The target, a putative cellobiose-specific PTS enzyme IIA from Streptococcus: MNDIQMASFKIISAVGTAKSYYIEAIRFSENGEFEKAQENMEKGKESYKEGHEVHFKLIQEEAGGGNQDVTVLLVHAEDQLMSTETIQLLAEKMINANKRLYKLENK

The starting nanobody: QLQLVESGGGLVQAGGSMRLSCAASGSIADDIVGWHRQAPGKQRELVAAILKDITAYDDSVKGRFTISRDNTKNTVYLQMNSLKVEDTAVYYCAREALSLFEPDYWGQGTQVTVSS

This is the structural model for those sequences.
Amino acid sequence: MNDIQMASFKIISAVGTAKSYYIEAIRFSENGEFEKAQENMEKGKESYKEGHEVHFKLIQEEAGGGNQDVTVLLVHAEDQLMSTETIQLLAEKMINANKRLYKLENK
Amino acid sequence: QLQLVESGGGLVQAGGSMRLSCAASGSIADDIVGWHRQAPGKQRELVAAILKDITAYDDSVKGRFTISRDNTKNTVYLQMNSLKVEDTAVYYCAREALSLFEPDYWGQGTQVTVSS
Repeated sequence: MNDIQMASFKIISAVGTAKSYYIEAIRFSENGEFEKAQENMEKGKESYKEGHEVHFKLIQEEAGGGNQDVTVLLVHAEDQLMSTETIQLLAEKMINANKRLYKLENK
Repeated sequence: QLQLVESGGGLVQAGGSMRLSCAASGSIADDIVGWHRQAPGKQRELVAAILKDITAYDDSVKGRFTISRDNTKNTVYLQMNSLKVEDTAVYYCAREALSLFEPDYWGQGTQVTVSS
């Protein structure tokens, strides 16, 4: 039980950090700071990868015949993984849109 | 904006005990709160976390550290017993965002030094 709860907390922490970087990247792009926006996207992807690796280890343990209890906290960690991946995609699209706006505003 | 302030760190002999406090400027009763540590030259790592009555610990501290909270004081504690030199690190308190648009909040950290 502790191993599942600890993995769940690790996932939530890592993807929460990734979300923060993605939101910051959008904010930088709104201010025309596109280098900082890209740096934050890269940091976010790095943190997201850490959460995904913890999740993958849980899948590997289940495949190897390990005992895996499904908890509400684990389900929450799963939904945070998926939602953060979606935020990454949307942040990239918003940054691109802001680049186009910046270009039009500075014609 | 939520603020987190860690306190209680310092110098302690190996085998000793210490209690860290994380005081929040607002309610954290329904939040995930974690204690992370970062030793020199190492990556920050989660060592303990709490959400309501659910607690979890890294294997390196299990049985020695206890996370708890007092919602009336908006404070989360880390009781550290049987301290080892390898527990030396800066300890950070963090509140993990459950909302898509809320940022994580981190304290500034408190140094724990365990001498042999």

The site was a helical surface around target Phe9, against which binder Ile32, Leu46, Ala49, Leu51, Ile54 and Ala56 packed. Binder Asp58 formed a salt bridge with target Lys10, while CDR3 reached target Ser13, Gly16, Thr17, Ser20 and Ile87. Numbering is sequential along each chain, not by an antibody scheme. All structures and binding changes described here were computed, not observed.

The first design, A49M+A56L+D58I, ranked far worse than the starting baseline and could not be placed reliably on the target. It enlarged two alanines facing target Phe9 and removed the charge paired with target Lys10, so crowding and a lost salt bridge were both plausible causes.

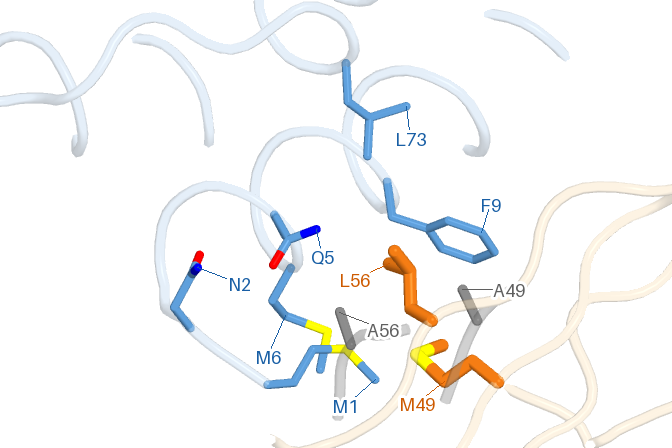
A56L and A49M near target Met6 and Phe9, with old side chains gray, new ones orange and target residues blue. In every panel, a dashed line is a polar contact in that particular model; the description keeps to bonds found in a majority of the models.

With I32Y+A49F+A97Y, predicted binding was greatly reduced, and no dependable complex emerged. New rings at binder positions 32 and 49 may have competed for space around target Phe9.

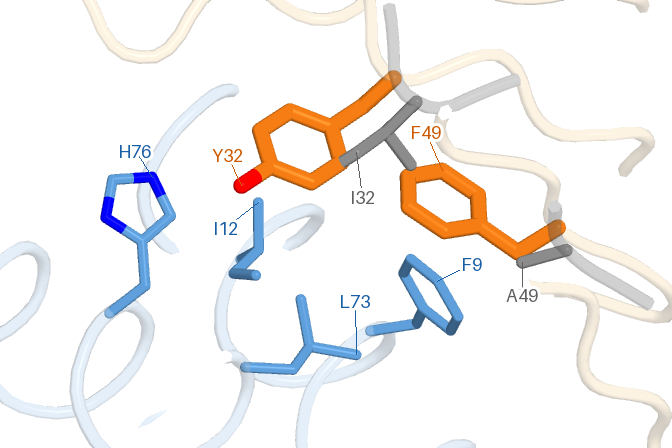
I32Y and A49F beside target Phe9 and Ile12.

A49F+L100D+D104E was predicted to be very damaging, leaving the binding mode uncertain. Besides enlarging position 49, it put a charge where leucine had met hydrophobic target Ile87 and lengthened the side chain next to target Gly16. Any of these could have contributed.

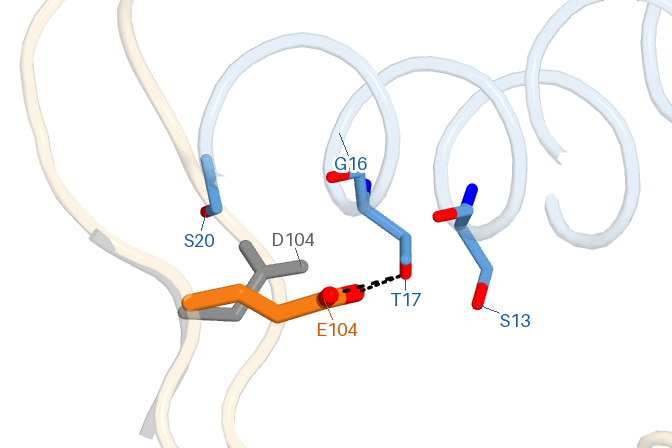
D104E beside target Gly16, Thr17 and Ser20.

I32Q+L98T improved predicted binding and became the baseline. In CDR1, Gln32 preserved the packing against target Phe9 and Ile12, and its amide added a hydrogen bond to the Phe9 backbone. In CDR3, Thr98 only grazed target His76, much as leucine had. The new bond may explain the gain, although neither substitution was tested alone.

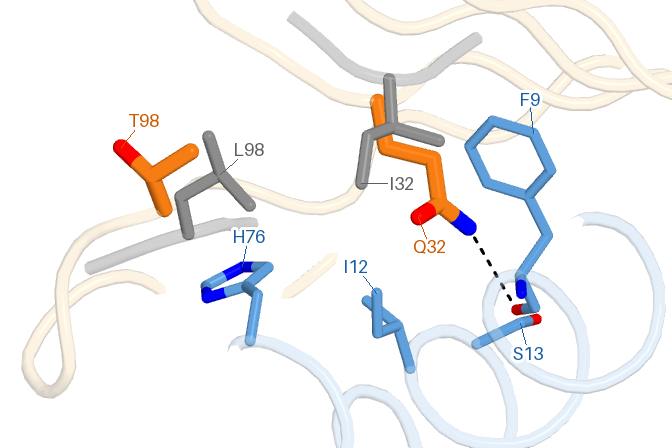
I32Q and L98T with target Phe9, Ile12 and His76.

A56W+T98N ranked far worse than this baseline and gave no credible pose. Binder Ala56 had nestled among target Gln5, Met6 and Phe9, a space probably too small for tryptophan.

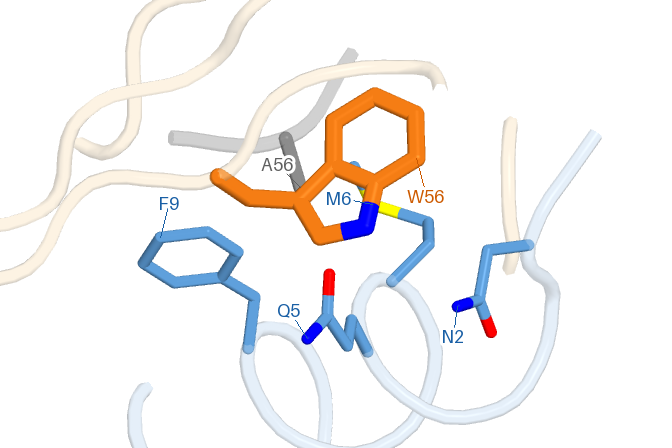
A56W among target Gln5, Met6 and Phe9.

Q32W+I50F+F101G sharply reduced predicted binding, and the interface was left undefined. Tryptophan replaced the amide bonded to target Phe9 with a bulky ring. Binder residues 50 and 101 had made little or no target contact, but changing them might have disturbed the loops.

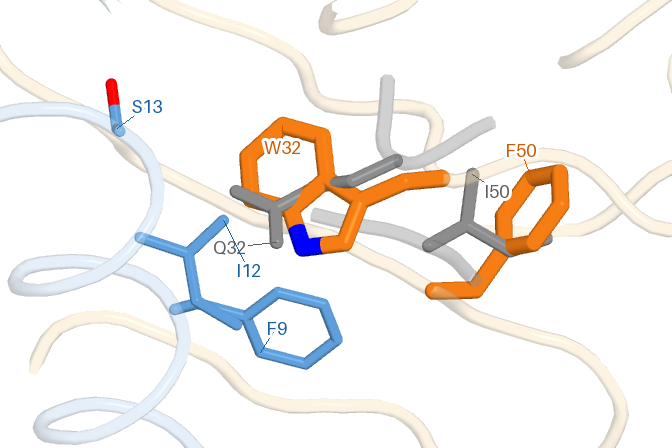
Q32W and I50F near target Phe9, Ile12 and Ser13.

L51Y+T55V+D104V was predicted to be advantageous and was carried forward. In CDR2, Tyr51 still lay against target Phe9, and Val55 remained peripheral. In CDR3, Val104 gave up the aspartate's hydrogen bonds to target Thr17 and Ser20 but kept its backbone bond to Ser20, while binder Ala97 settled onto target Gly16. Stripping water from a carboxylate may have cost more than its bonds repaid, though the three substitutions could not be credited separately.

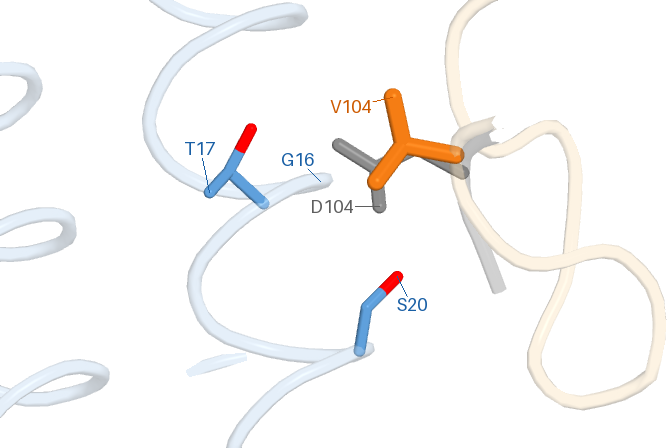
D104V with target Gly16, Thr17 and Ser20.

The design A49L+I54L+P103T ranked far worse, with no trustworthy placement. Binder Ala49 and Ile54 had both rested on target Phe9, and enlarging one while moving the branch of the other probably spoiled the fit. Losing the proline may also have loosened CDR3.

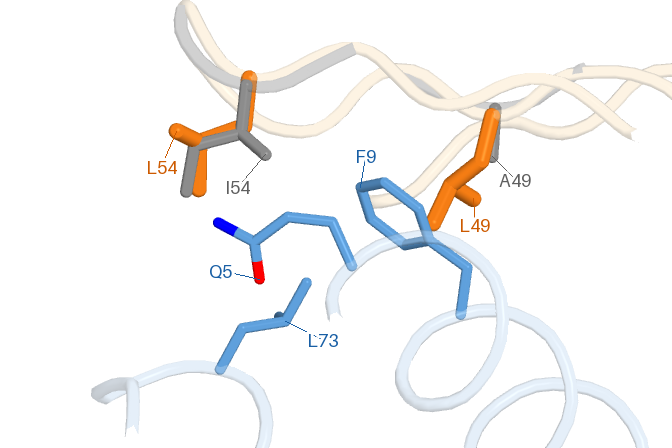
I54L and A49L overlaid on the baseline pose, with target Gln5, Phe9 and Leu73.

For I54M+E96L, predicted binding was reduced. Binder Met54 left target Gln5 and Phe9 for Leu73, and binder Leu96 touched target Ile12 and Ser13 but could not replace glutamate's hydrogen bond to the serine. Binder Tyr57 also lost its backbone bond to target Asn2. The new hydrophobic contacts apparently did not cover these losses.

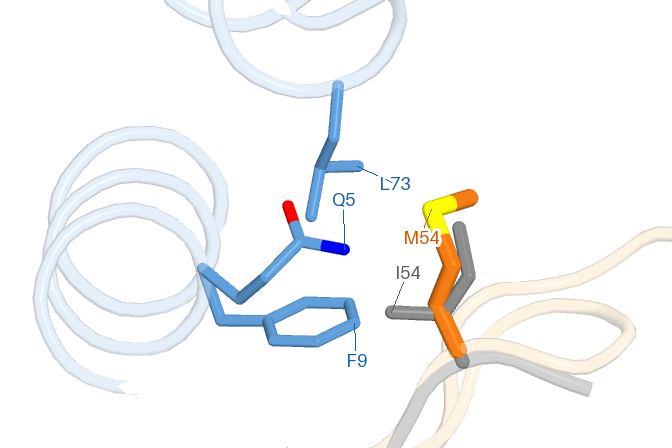
I54M with target Gln5, Phe9 and Leu73.

Y51L+A56M was predicted to be severely damaging and yielded no reliable complex. Because binder Leu51 had been accommodated in earlier baselines, suspicion fell on methionine in the tight space at position 56.

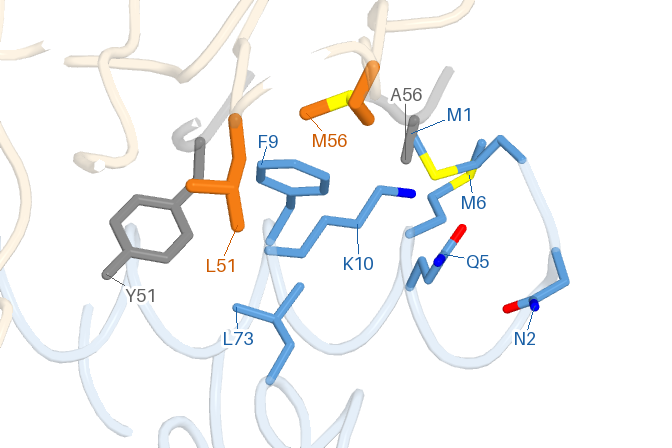
A56M and Y51L near target Gln5, Met6 and Phe9.

I50T+Y57V+D58Y ranked worse. Binder Tyr58 leaned on target Met6 in place of the salt bridge to Lys10, and binder Val57 lacked the backbone bond to target Asn2. Position 50 stayed marginal. Losing the charge pair was a likely cost, since a neutral ring cannot balance lysine's charge.

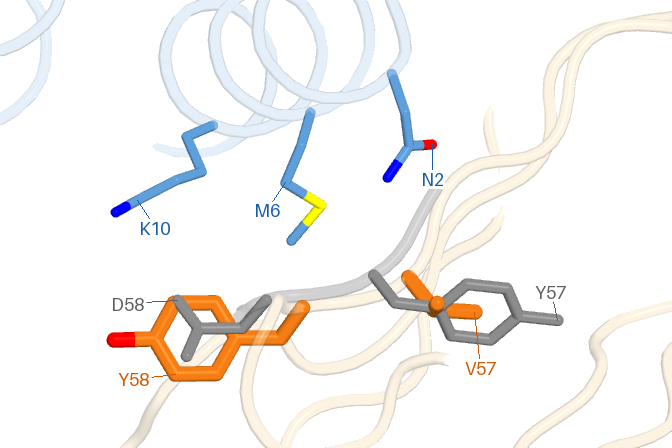
D58Y and Y57V with target Asn2, Met6 and Lys10.

A49G+V104T left predicted binding essentially unchanged, and the baseline was retained. Binder Gly49 lost most of its contact with target Phe9, whereas binder Thr104, with its hydroxyl, gained a hydrogen bond to the backbone of target Gly16. The effects may have cancelled, or both may have been small.

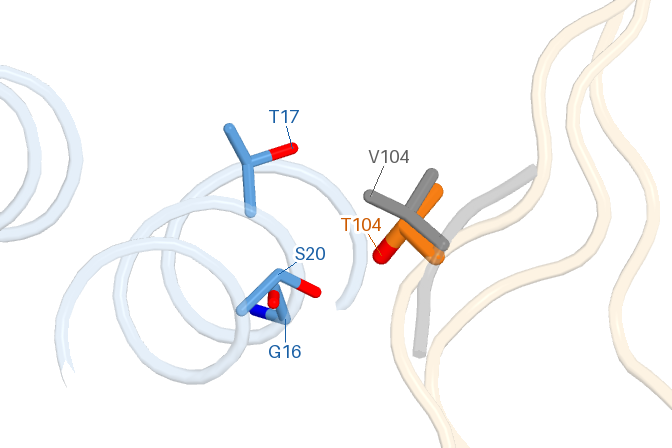
V104T beside target Gly16, Thr17 and Ser20.

Q32M+A49M reduced predicted binding. Both methionines packed against target Phe9, so a larger residue at position 49 could be fitted in, perhaps with strain. However, the hydrogen bonds from binder residue 32 to target Phe9 and from binder Tyr57 to target Asn2 disappeared.

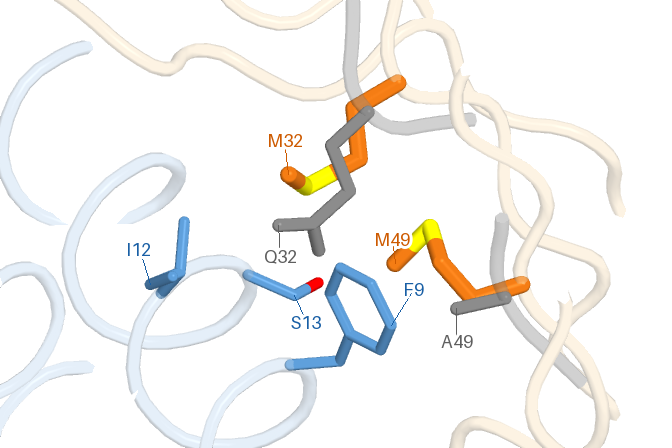
Q32M and A49M near target Phe9 and Ile12.

A97V+L100K was predicted to be damaging. Binder Val97 no longer sat on target Gly16, and binder Lys100 left target Ile87 to brush Lys19, where like charges may have repelled. New contacts, from the binder's Thr98 backbone to target His76 and from its Val104 to target Gly16, evidently did not compensate.

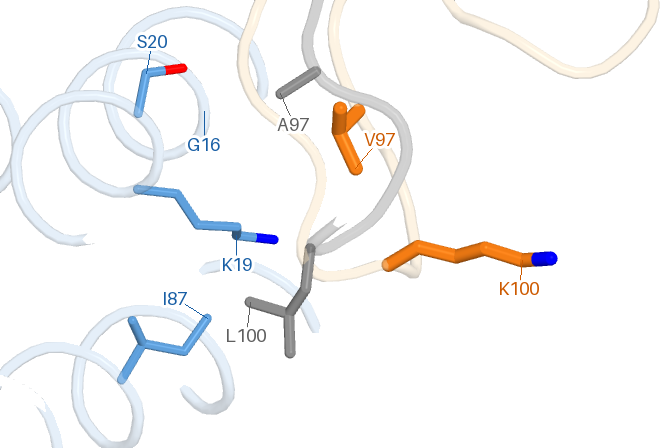
L100K and A97V with target Gly16, Lys19 and Ile87.

I50P+I54L+E96N ranked far worse and had no well-defined pose. Proline may have distorted the CDR2 backbone, while the other substitutions reshaped a contact with target Phe9 and shortened the side chain bonded to target Ser13.

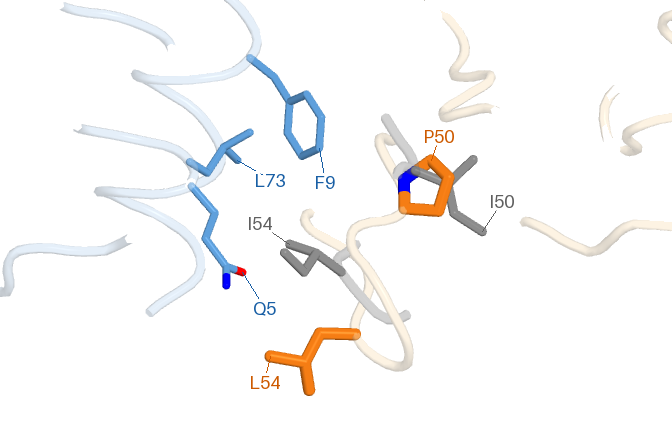
I54L and I50P near target Gln5, Phe9 and Leu73.

With I54L+A97V, predicted binding was greatly reduced. Like methionine before it, binder Leu54 exchanged target Gln5 and Phe9 for Leu73, suggesting that isoleucine's branch near the backbone suited this spot. Binder Val97 made no lasting target contact, and binder Val104 took its place on target Gly16. These shifts did not fully explain the size of the loss.

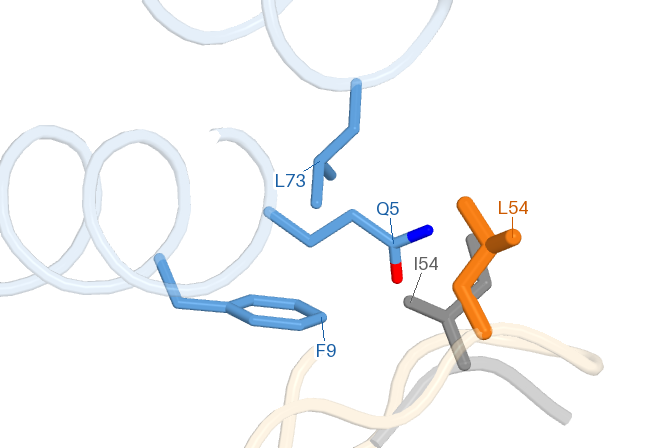
I54L with target Gln5, Phe9 and Leu73.

Q32I+A56G+L100V ranked better and became the baseline. The restored binder Ile32 packed against target Phe9 and Ile12 without the hydrogen bond, binder Gly56 made only faint contact, and binder Tyr57 lost its bond to target Asn2. The added contacts lay in CDR3: Val100 met target Lys19 and Ile23 as well as Ile87, Thr98 packed against target His76 and bonded through its backbone to target Gln80, and Val104 reached target Thr17. Closer seating of this loop probably outweighed the losses, although no single substitution could be given the credit.

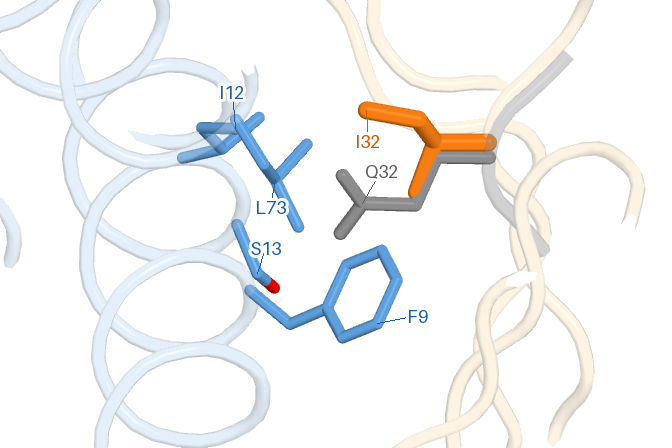
Q32I with target Phe9, Ile12, Ser13 and Leu73.

This design was the best overall and ranked far better than the start, from which it differed by L51Y+T55V+A56G+L98T+L100V+D104V. Its interface was predicted with confidence and included a salt bridge between binder Lys62 and target Asp3.

Its sequence: QLQLVESGGGLVQAGGSMRLSCAASGSIADDIVGWHRQAPGKQRELVAAIYKDIVGYDDSVKGRFTISRDNTKNTVYLQMNSLKVEDTAVYYCAREATSVFEPVYWGQGTQVTVSS

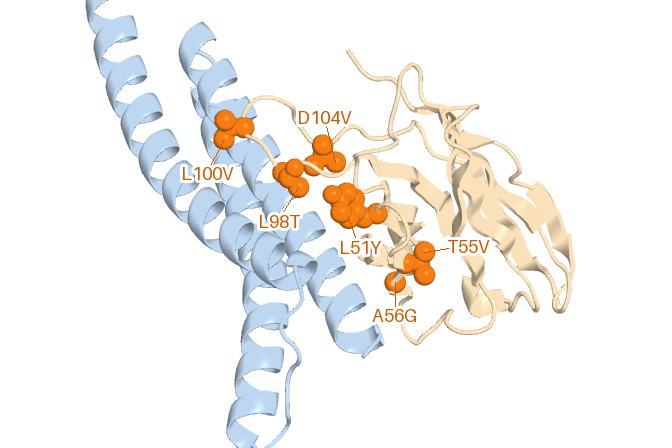
The final complex, with the target pale blue, the binder pale orange and side chains that differ from the start as orange spheres.

Taken together, the predictions favored a close hydrophobic fit around target Phe9, supplied by binder Ile32, Leu46, Ala49, Tyr51 and Ile54, with glutamine also acceptable at 32 and alanine or glycine at 49 and 56. They favored keeping binder Asp58 opposite target Lys10 and binder Glu96 opposite target Ser13. In CDR3 they preferred compact, uncharged residues at 97, 98, 100 and 104, with backbone hydrogen bonds to target Gln80 and Ser20. Although substitutions were always tested in combination, the poorer designs suggested avoiding bulk at 49 and 56, aromatic rings at 32, leucine or methionine at 54, valine at 97 and charge at 100.